Fitting an antibody to a helical face of a DUF2624 family protein

A surface that sets oily side chains among charged ones poses a double problem: a binder has to cover the oily patch without stranding the nearby charges away from water or a partner. The site here, on a DUF2624 family protein from Bacillota, was such a surface, with isoleucines and a tyrosine lying among glutamates, lysines, asparagines and serines. The binder was an antibody Fv with a heavy chain (HC) and a light chain (LC).

Target sequence: MKDMNALNHKLQTMTRKELETICKAHNCKINDENLSIALQLMKNNPSSILIEEYQIIFLIELKKETSKEISDEFKDVLKHDFIHDIELLH

Starting design: VH: QVQLQQSGPRLVRPSQTLSLTCAISGDSVSSGESAWSWIRQSPSRGLEWLGRTYLRSSWRNDYAVSVKSRITVNPDTSRNQFTLQLNSVTPEDTALYYCARGFDGTPDYLIDYWGQGTLVTVSS VL: QSALTQPASVSGSPGQSITISCTGTSSNIGRLNLVTWYQQHPDKAPKVLLYYVNKRPSGVSSRFSGSKSGNTASLTISGLQAEDQADYHCSSGDEDLNFVFGGGTKLTVL

In silico complex, binder last:
Amino acid sequence: MKDMNALNHKLQTMTRKELETICKAHNCKINDENLSIALQLMKNNPSSILIEEYQIIFLIELKKETSKEISDEFKDVLKHDFIHDIELLH
Amino acid sequence: QVQLQQSGPRLVRPSQTLSLTCAISGDSVSSGESAWSWIRQSPSRGLEWLGRTYLRSSWRNDYAVSVKSRITVNPDTSRNQFTLQLNSVTPEDTALYYCARGFDGTPDYLIDYWGQGTLVTVSS
Amino acid sequence: QSALTQPASVSGSPGQSITISCTGTSSNIGRLNLVTWYQQHPDKAPKVLLYYVNKRPSGVSSRFSGSKSGNTASLTISGLQAEDQADYHCSSGDEDLNFVFGGGTKLTVL
Repeated sequence: MKDMNALNHKLQTMTRKELETICKAHNCKINDENLSIALQLMKNNPSSILIEEYQIIFLIELKKETSKEISDEFKDVLKHDFIHDIELLH
Repeated sequence: QVQLQQSGPRLVRPSQTLSLTCAISGDSVSSGESAWSWIRQSPSRGLEWLGRTYLRSSWRNDYAVSVKSRITVNPDTSRNQFTLQLNSVTPEDTALYYCARGFDGTPDYLIDYWGQGTLVTVSS
Repeated sequence: QSALTQPASVSGSPGQSITISCTGTSSNIGRLNLVTWYQQHPDKAPKVLLYYVNKRPSGVSSRFSGSKSGNTASLTISGLQAEDQADYHCSSGDEDLNFVFGGGTKLTVL
């Protein structure tokens, strides 16, 4: 079982540049404005990222705050074990 | 502990605006983890979610289709309150009105704290 | 018309089990697991019994259980007790995370 407090600490300290790097690794190019929106949503509702079955909530919120296209690109990022990418952050 | 205290008039004439206020204690209306809703209940229609206001990257509103043309829900950050305004009311708007909090940092999008309810009668 | 369909009333005897259904569409119950059940006693605000289909908040009896199949969610109350006599409401998030409610079910315990 993963330590949710440790994962959330890494999520709360994740920078926009770190998120951009993860996104680019999965062919997801998002401008700075939309990266900042996505990062704010993740930090405001960590469970919607750190619990796989709740990630649909994040995607719906992201679509509402940005667009269907941006949300669909993040869907691909989430499918590539995004929780593991967070684990690897220092 | 979160508590919601409602206020506003109980009798409104047809065609006027129904206005209610919900004061929040134990949380902030500007919390990025919460959403602030109005719900009403009548014998003929049961529970109806009317709309909400919430802060994410900016202030957002979502309104039920049935009232979208007549409803406004606004935060008041200085008083830690939020309000309902429902324009052009008819007797069909007679109901018990609740303010409520949903989504307090959990993934569940449920309504977990309810105000005491205000019975509003729309009558000439 | 409520967005979700519930039976208007259900009855049962103490000790028995009953089930209340809540039928929606593929855009709410059928797509998302954001189903919440509320219990409402007379002159009280609704209280959460179950959320996310079958999760029980702290302090809610294990006699209350939930399930979902296709577009229909179900609340099951086992070992009926007199205090279970109340109105029961289901709700679901839709594809925009707005709430939709059922019409409510009045449970009578004989």

Structures and outcomes alike came from computation, not from an assay. Numbering runs sequentially along each chain, and residues without an HC or LC label belong to the target. Each mutant was compared with the parent, the best design up to that point.

At the start, LC Leu32, LC Leu34, LC Leu97 and HC Tyr109 covered the target's Ile57 and Ile60 between them, while LC Tyr52 and HC Pro107 lay against Tyr54. Salt bridges joined HC Arg56 to Glu61, HC Arg60 to Glu65 and HC Asp62 to Lys64.

With HC G32T + HC T106P + LC E95D, the antibody was predicted to bind more loosely. The original residues had only grazed the target: HC Gly32 at Asn44, HC Thr106 at Asn45, and LC Glu95 at Ile60 and Lys63. The mutant could not be placed reliably, so no contact explained the loss and no single change could be blamed.

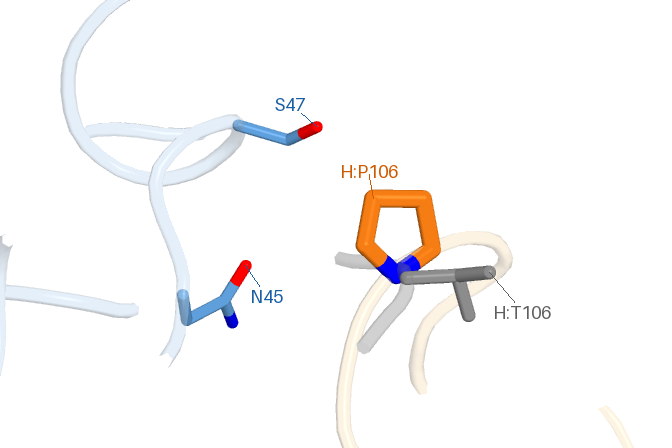
HC T106P is shown near the target's Asn45 and Ser47, with the old side chain gray, the new one orange and target residues blue. Only one of the repeated predictions is pictured each time, with dashes for its possible hydrogen bonds; only those that persist from model to model count as bonds in the text.

The mutant bearing HC G32T alone was expected to stick about as well as the parent. Threonine rested against Asn44, which glycine had scarcely reached, and LC Leu32 picked up Ile56. This extra contact brought no clear benefit, and the change was not kept.

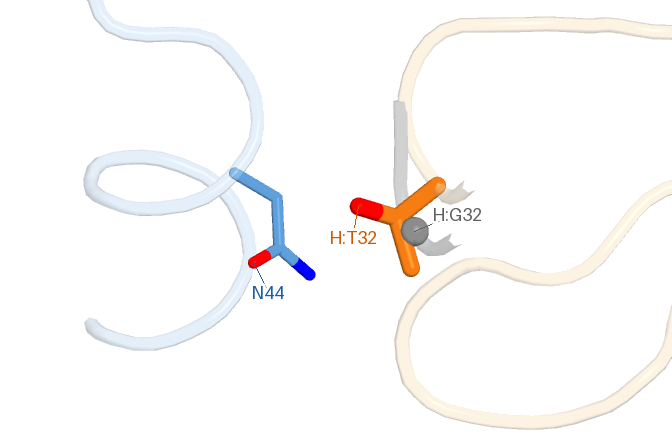
HC G32T is shown with the target's Asn44.

HC F103S left the modelled grip much as before. Neither phenylalanine nor serine made lasting contact with the target, which may be why removing a large ring mattered little, even though HC Pro107 slipped off Ser47. The parent stayed.

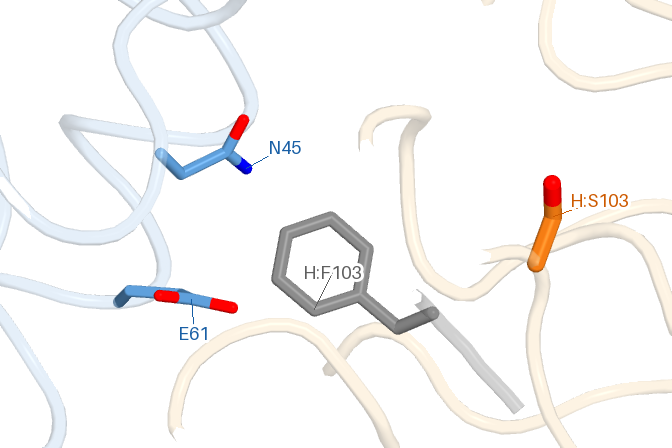
HC F103S is shown with the target's Asn45 and Glu61.

For HC S57H, computed binding stayed put. Serine had hydrogen-bonded to Glu65. The larger histidine lay against Ile37 and Glu65, hydrogen-bonded to Gln40 and held Glu65 through its own backbone. HC Ser58 also gained a bond to Glu65, but HC Arg60 lost its salt bridge there. Gains and loss may have cancelled, and the change was set aside.

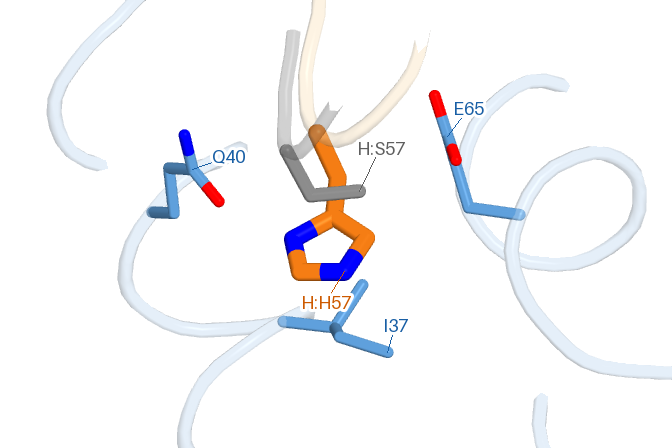
HC S57H is shown with the target's Ile37, Gln40 and Glu65.

When HC R60K + HC P107E + LC L34V went in, predicted affinity fell. In the parent, HC Arg60 paired with Glu65, HC Pro107 sat on Ser47 and Tyr54, and LC Leu34 covered Ile57. No dependable arrangement emerged for the mutant. A charge beside an aromatic ring, a shorter oily side chain or an altered salt bridge could each have contributed.

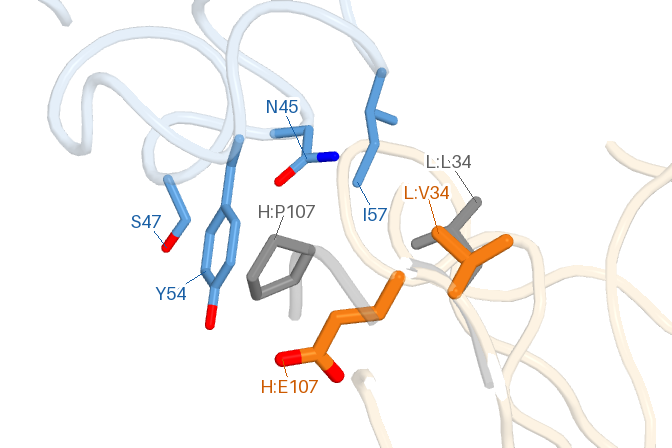
HC P107E + LC L34V are laid onto the earlier design's pose, with the target's Asn45, Ser47, Tyr54 and Ile57.

With HC G32T + LC N28D + LC E95D, the antibody was predicted to bind much like the parent. HC Thr32 only brushed Asn44, LC position 28 stayed out of steady contact, and LC Asp95 skimmed Ile60 and Lys63 as glutamate had. Neighbouring LC Asp96 gained a salt bridge to Lys63 without a net advantage, so the starting design remained the parent.

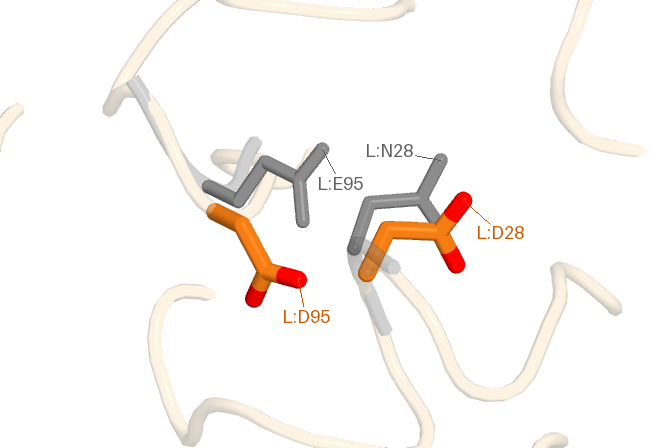
LC N28D + LC E95D are shown, with no target residue close enough to draw.

The mutant bearing HC E33K was expected to stick better than the parent. Both side chains lay at the fringe of Asn44, and the only contact difference was that HC Pro107 left Ser47, so the contacts did not explain the gain. One possibility is that replacing a negative charge with a positive one suited a site carrying several glutamates. This mutant became the parent.

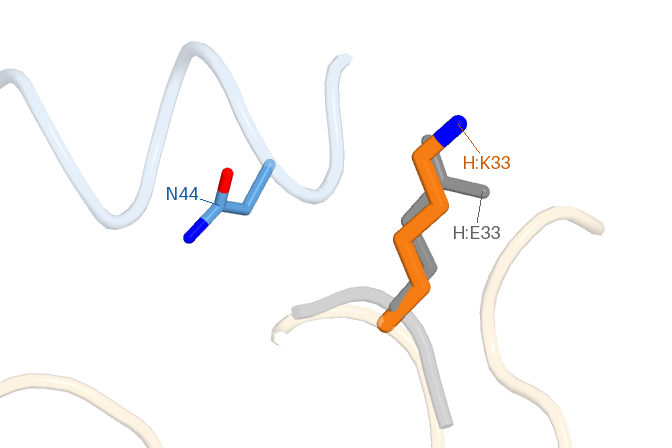
HC E33K is shown with the target's Asn44.

HC G32T + HC T106P + LC G93A made the modelled grip tighter. HC Thr32 now hydrogen-bonded to Asn44, where glycine had hardly touched. HC Thr106 had skirted Asn45 and Ser47, whereas proline pressed on Tyr54 and Ile57 and bonded to Ser47 through its backbone. LC position 93 made no lasting contact in either form. Elsewhere, HC Ser58 gained a backbone bond to Glu65, HC Arg60 met Lys64, LC Leu32 replaced LC Leu34 on Ile57, and HC Arg56 lost its salt bridge to Glu61.

Proline's rigid, nonpolar ring plausibly suited the oily patch, but the credit belonged to the set, and all three changes were carried forward. Both HC changes had also appeared in the first mutant, so their value seemed to depend on the surrounding sequence.

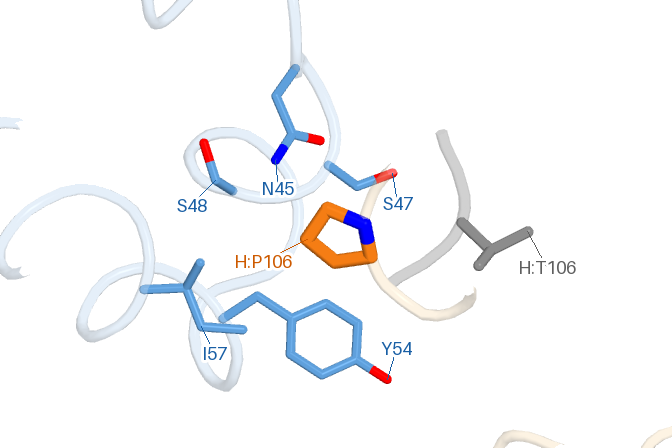
HC T106P is shown with the target's Asn45, Ser47, Ser48, Tyr54 and Ile57.

For HC A35G, computed binding went down. Neither residue engaged the target steadily, yet HC Arg56 and HC Ser58 lost contacts with Glu65, and HC Pro106 lost its bond to Ser47. The alanine methyl may have helped support the binding loops from within, where glycine would allow more movement. Alanine was retained.

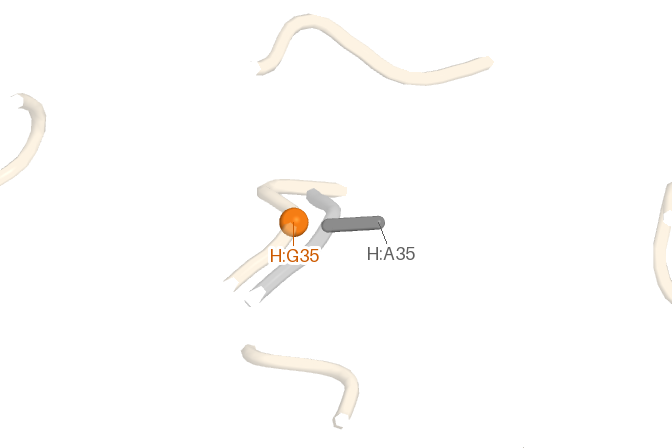
HC A35G is shown, with no target residue close enough to draw.

When LC L32G went in, predicted affinity fell steeply. Leucine had covered Ile56 and Ile57, and without it the antibody had no convincing placement. Glycine offers no side chain to bury against isoleucines and also loosens the backbone. Because this change came alone, it showed directly how much the prediction relied on LC Leu32.

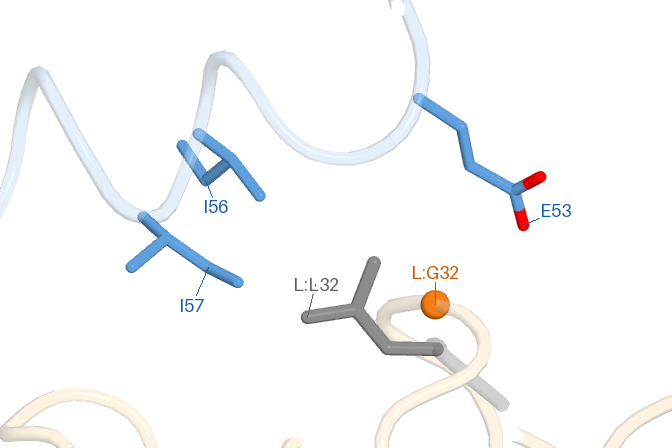
LC L32G is shown with the target's Glu53, Ile56 and Ile57.

With HC R60D + LC L32M + LC Y52V, the antibody was predicted to bind far more loosely. HC Arg60 had held the backbone of Lys64 and the charge of Glu65, LC Leu32 had covered Ile56 and Ile57, and LC Tyr52 had both leaned on and hydrogen-bonded to Tyr54. The new contacts were too uncertain to read. Aspartate would probably repel Glu65, and valine lacks a ring's reach, though the three effects could not be separated.

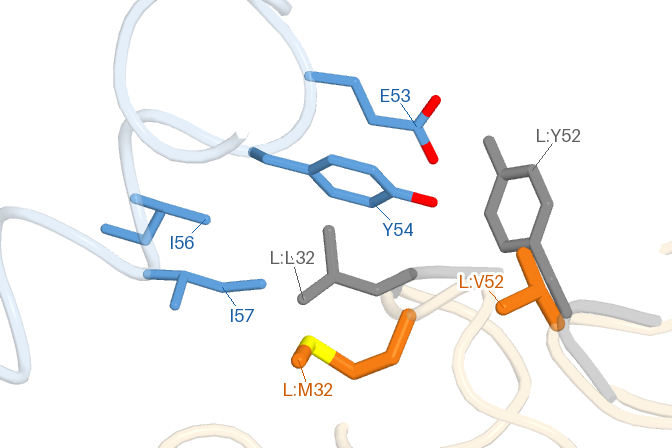
LC L32M + LC Y52V are laid onto the earlier design's pose, with the target's Glu53, Tyr54, Ile56 and Ile57.

The mutant bearing HC P106L + HC Y109L + LC L97M was expected to stick far worse than the parent. HC Pro106 had engaged Ser47, Tyr54 and Ile57, and LC Leu97 had covered Ile57 and Ile60, while HC Tyr109 had no steady partner in this parent. No trustworthy complex resulted. Since all the replacements were nonpolar, the loss suggested that shape and loop conformation mattered beyond oiliness.

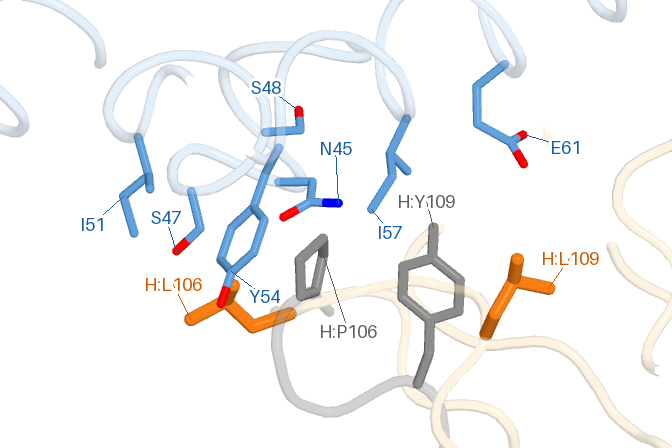
HC P106L + HC Y109L are shown with target residues including Ser47, Tyr54, Ile57 and Glu61.

HC K33F + HC F103S + HC P106E made the modelled grip much weaker, and left the binding geometry unresolved. The set removed the helpful lysine near Asn44 and put a carboxylate where proline had met Tyr54 and Ile57, a potentially costly place to bury charge. HC F103S, at a position without steady contact, had been neutral in the starting design, which made the other two changes likelier causes. The parent was kept.

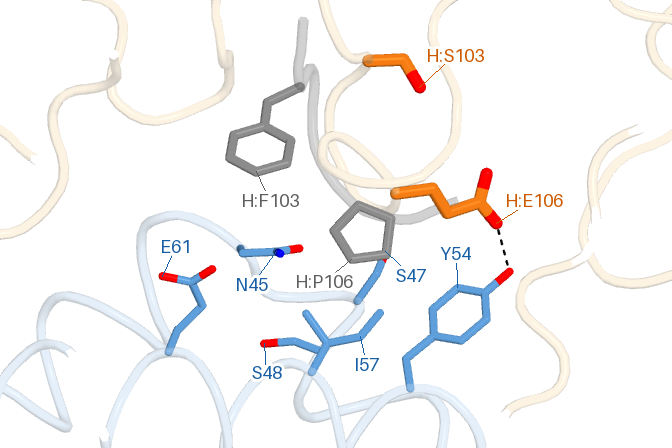
HC F103S + HC P106E are shown with the target's Asn45, Ser47, Ser48, Tyr54, Ile57 and Glu61.

For HC P107S, computed binding dropped. Proline had no lasting target contact in this parent, and serine made none. LC Leu34 gained Ile57 and LC Leu97 gained Glu61, while HC Ser58 lost its backbone bond to Glu65. These shifts gave no clear explanation, though proline may have been stiffening the loop. It stayed in place.

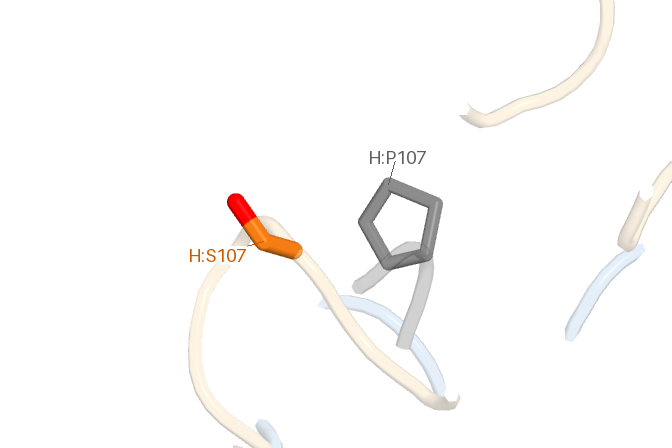
HC P107S is shown with the old binder laid onto the new pose and no target residue close enough to draw.

When LC N33Y went in, predicted affinity fell. Asparagine had hydrogen-bonded to Glu53, whereas tyrosine lay across Glu53 and Tyr54. The light chain added contacts with Ile56, Ile57 and Glu61, but HC Pro106 lost its hold on Ser47 and Tyr54, and HC Ser58 its bond to Glu65. The bulky ring seemed to gain light-chain contact at the heavy chain's expense, and was not kept.

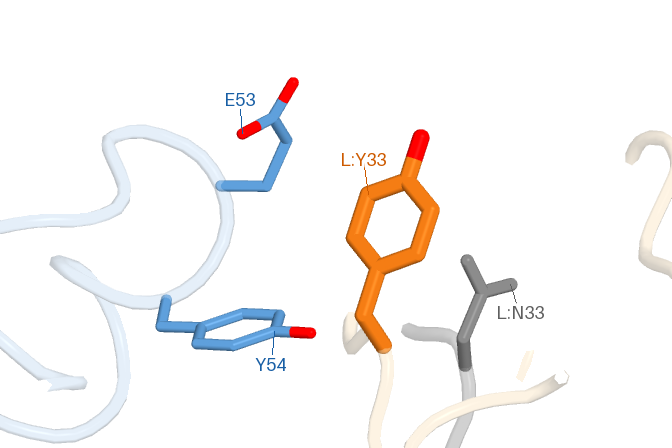
LC N33Y is shown with the target's Glu53 and Tyr54.

With HC G105E + HC D108G + LC E95D, the antibody was predicted to bind more tightly. HC Gly105 had only brushed Asn45, but glutamate reached Ser47 with a hydrogen bond. HC Asp108 had lacked a steady partner, and its replacement just touched Ile57. LC Asp95 stayed peripheral, grazing Lys63 as well as Ile60.

The surrounding loop contacts shifted too: HC Pro107 settled on Ser48 and Ile57, and HC Tyr109 on Glu61, while HC Pro106 gave up Ser47 and Ile57. HC Ser58 lost its bond to Glu65. Moving an acid away from the oily patch and toward a hydroxyl partner may have helped, although no change was tested alone. All three entered the new parent.

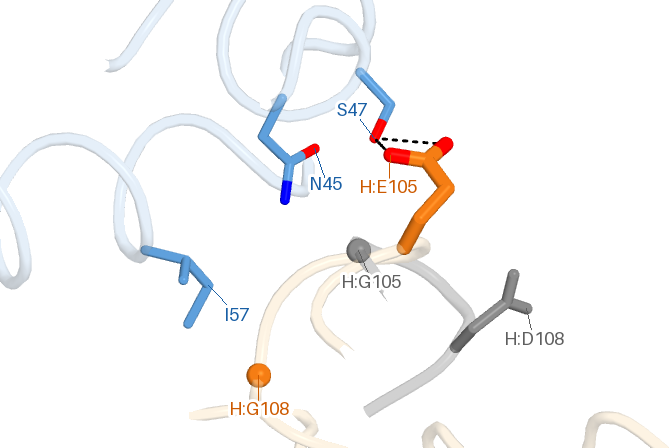
HC G105E + HC D108G are shown with the target's Asn45, Ser47 and Ile57.

The mutant bearing HC T32S + LC L32H + LC Y52G was expected to stick worse than this parent. HC Ser32 lost threonine's hydrogen bond to Asn44. The more polar LC His32 merely skimmed Ile56, where leucine had covered Ile56 and Ile60, and LC Gly52 no longer held Tyr54. Contact thinned at every changed position, and the set was dropped.

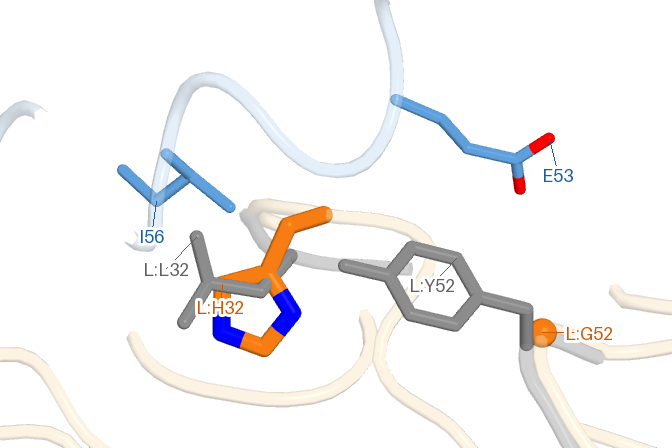
LC L32H + LC Y52G are shown with the target's Glu53 and Ile56, the old binder laid onto the new pose.

LC Y52G alone also made the modelled grip weaker. Tyrosine had rested on Tyr54, which glycine hardly reached. HC Glu105 gained contact with Asn45, but HC Pro107 left Ser48 and Ile57, and LC Leu32 left Ile60. The contact between aromatic rings thus appeared to help seat both chains, and the tyrosine was retained.

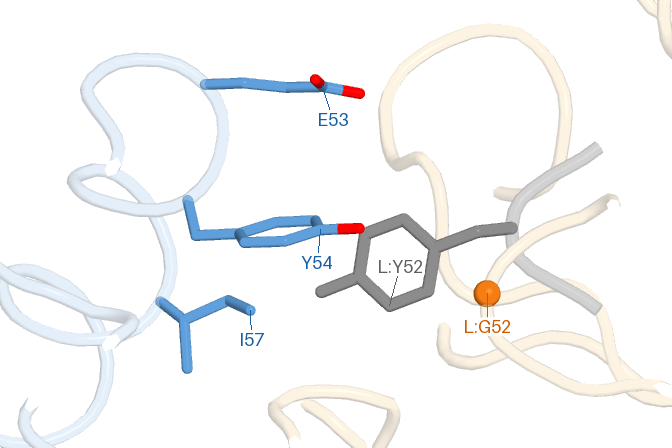
LC Y52G is shown with the target's Glu53, Tyr54 and Ile57.

The best design overall carried HC G32T + HC E33K + HC G105E + HC T106P + HC D108G + LC G93A + LC E95D. It was predicted to bind far better than the starting design, with moderate confidence in the modelled interface.

Final design: VH: QVQLQQSGPRLVRPSQTLSLTCAISGDSVSSTKSAWSWIRQSPSRGLEWLGRTYLRSSWRNDYAVSVKSRITVNPDTSRNQFTLQLNSVTPEDTALYYCARGFDEPPGYLIDYWGQGTLVTVSS VL: QSALTQPASVSGSPGQSITISCTGTSSNIGRLNLVTWYQQHPDKAPKVLLYYVNKRPSGVSSRFSGSKSGNTASLTISGLQAEDQADYHCSSADDDLNFVFGGGTKLTVL

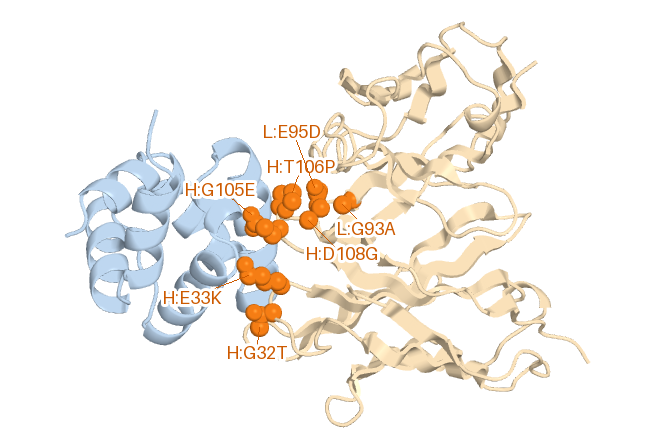
The whole final complex is shown with the target pale blue, the binder pale orange and side chains that differ from the start as orange spheres.

The predictions favored a closely fitted nonpolar centre: leucines at LC 32, 34 and 97 over the target's Ile56, Ile57 and Ile60, with an aromatic ring at LC 52 and prolines at HC 106 and 107 around Tyr54. Single changes supported LC Leu32, LC Tyr52 and HC Pro107 most directly. Around that centre, they favored lysine over glutamate at HC 33, which ended up bonded to the backbone of Asn44, and a compact hydrogen-bonding residue at LC 33 for Glu53. The best model also paired HC Thr32 with Asn44, HC Glu105 with Ser47, HC Arg60 with Glu65, HC Asp62 with Lys64 and LC Asp96 with Lys63, although the separate worth of these pairs was not established.

The predictions disfavored glycine at LC 32, LC 52 or HC 35, serine at HC 107 and a bulky ring at LC 33. On the less direct evidence of combined changes, they also argued against acids at HC 60, 106 and 107. Overall, they favored covering the oily patch, placing charges beside polar partners at its rim, and preserving the residues likely to hold the loops in shape.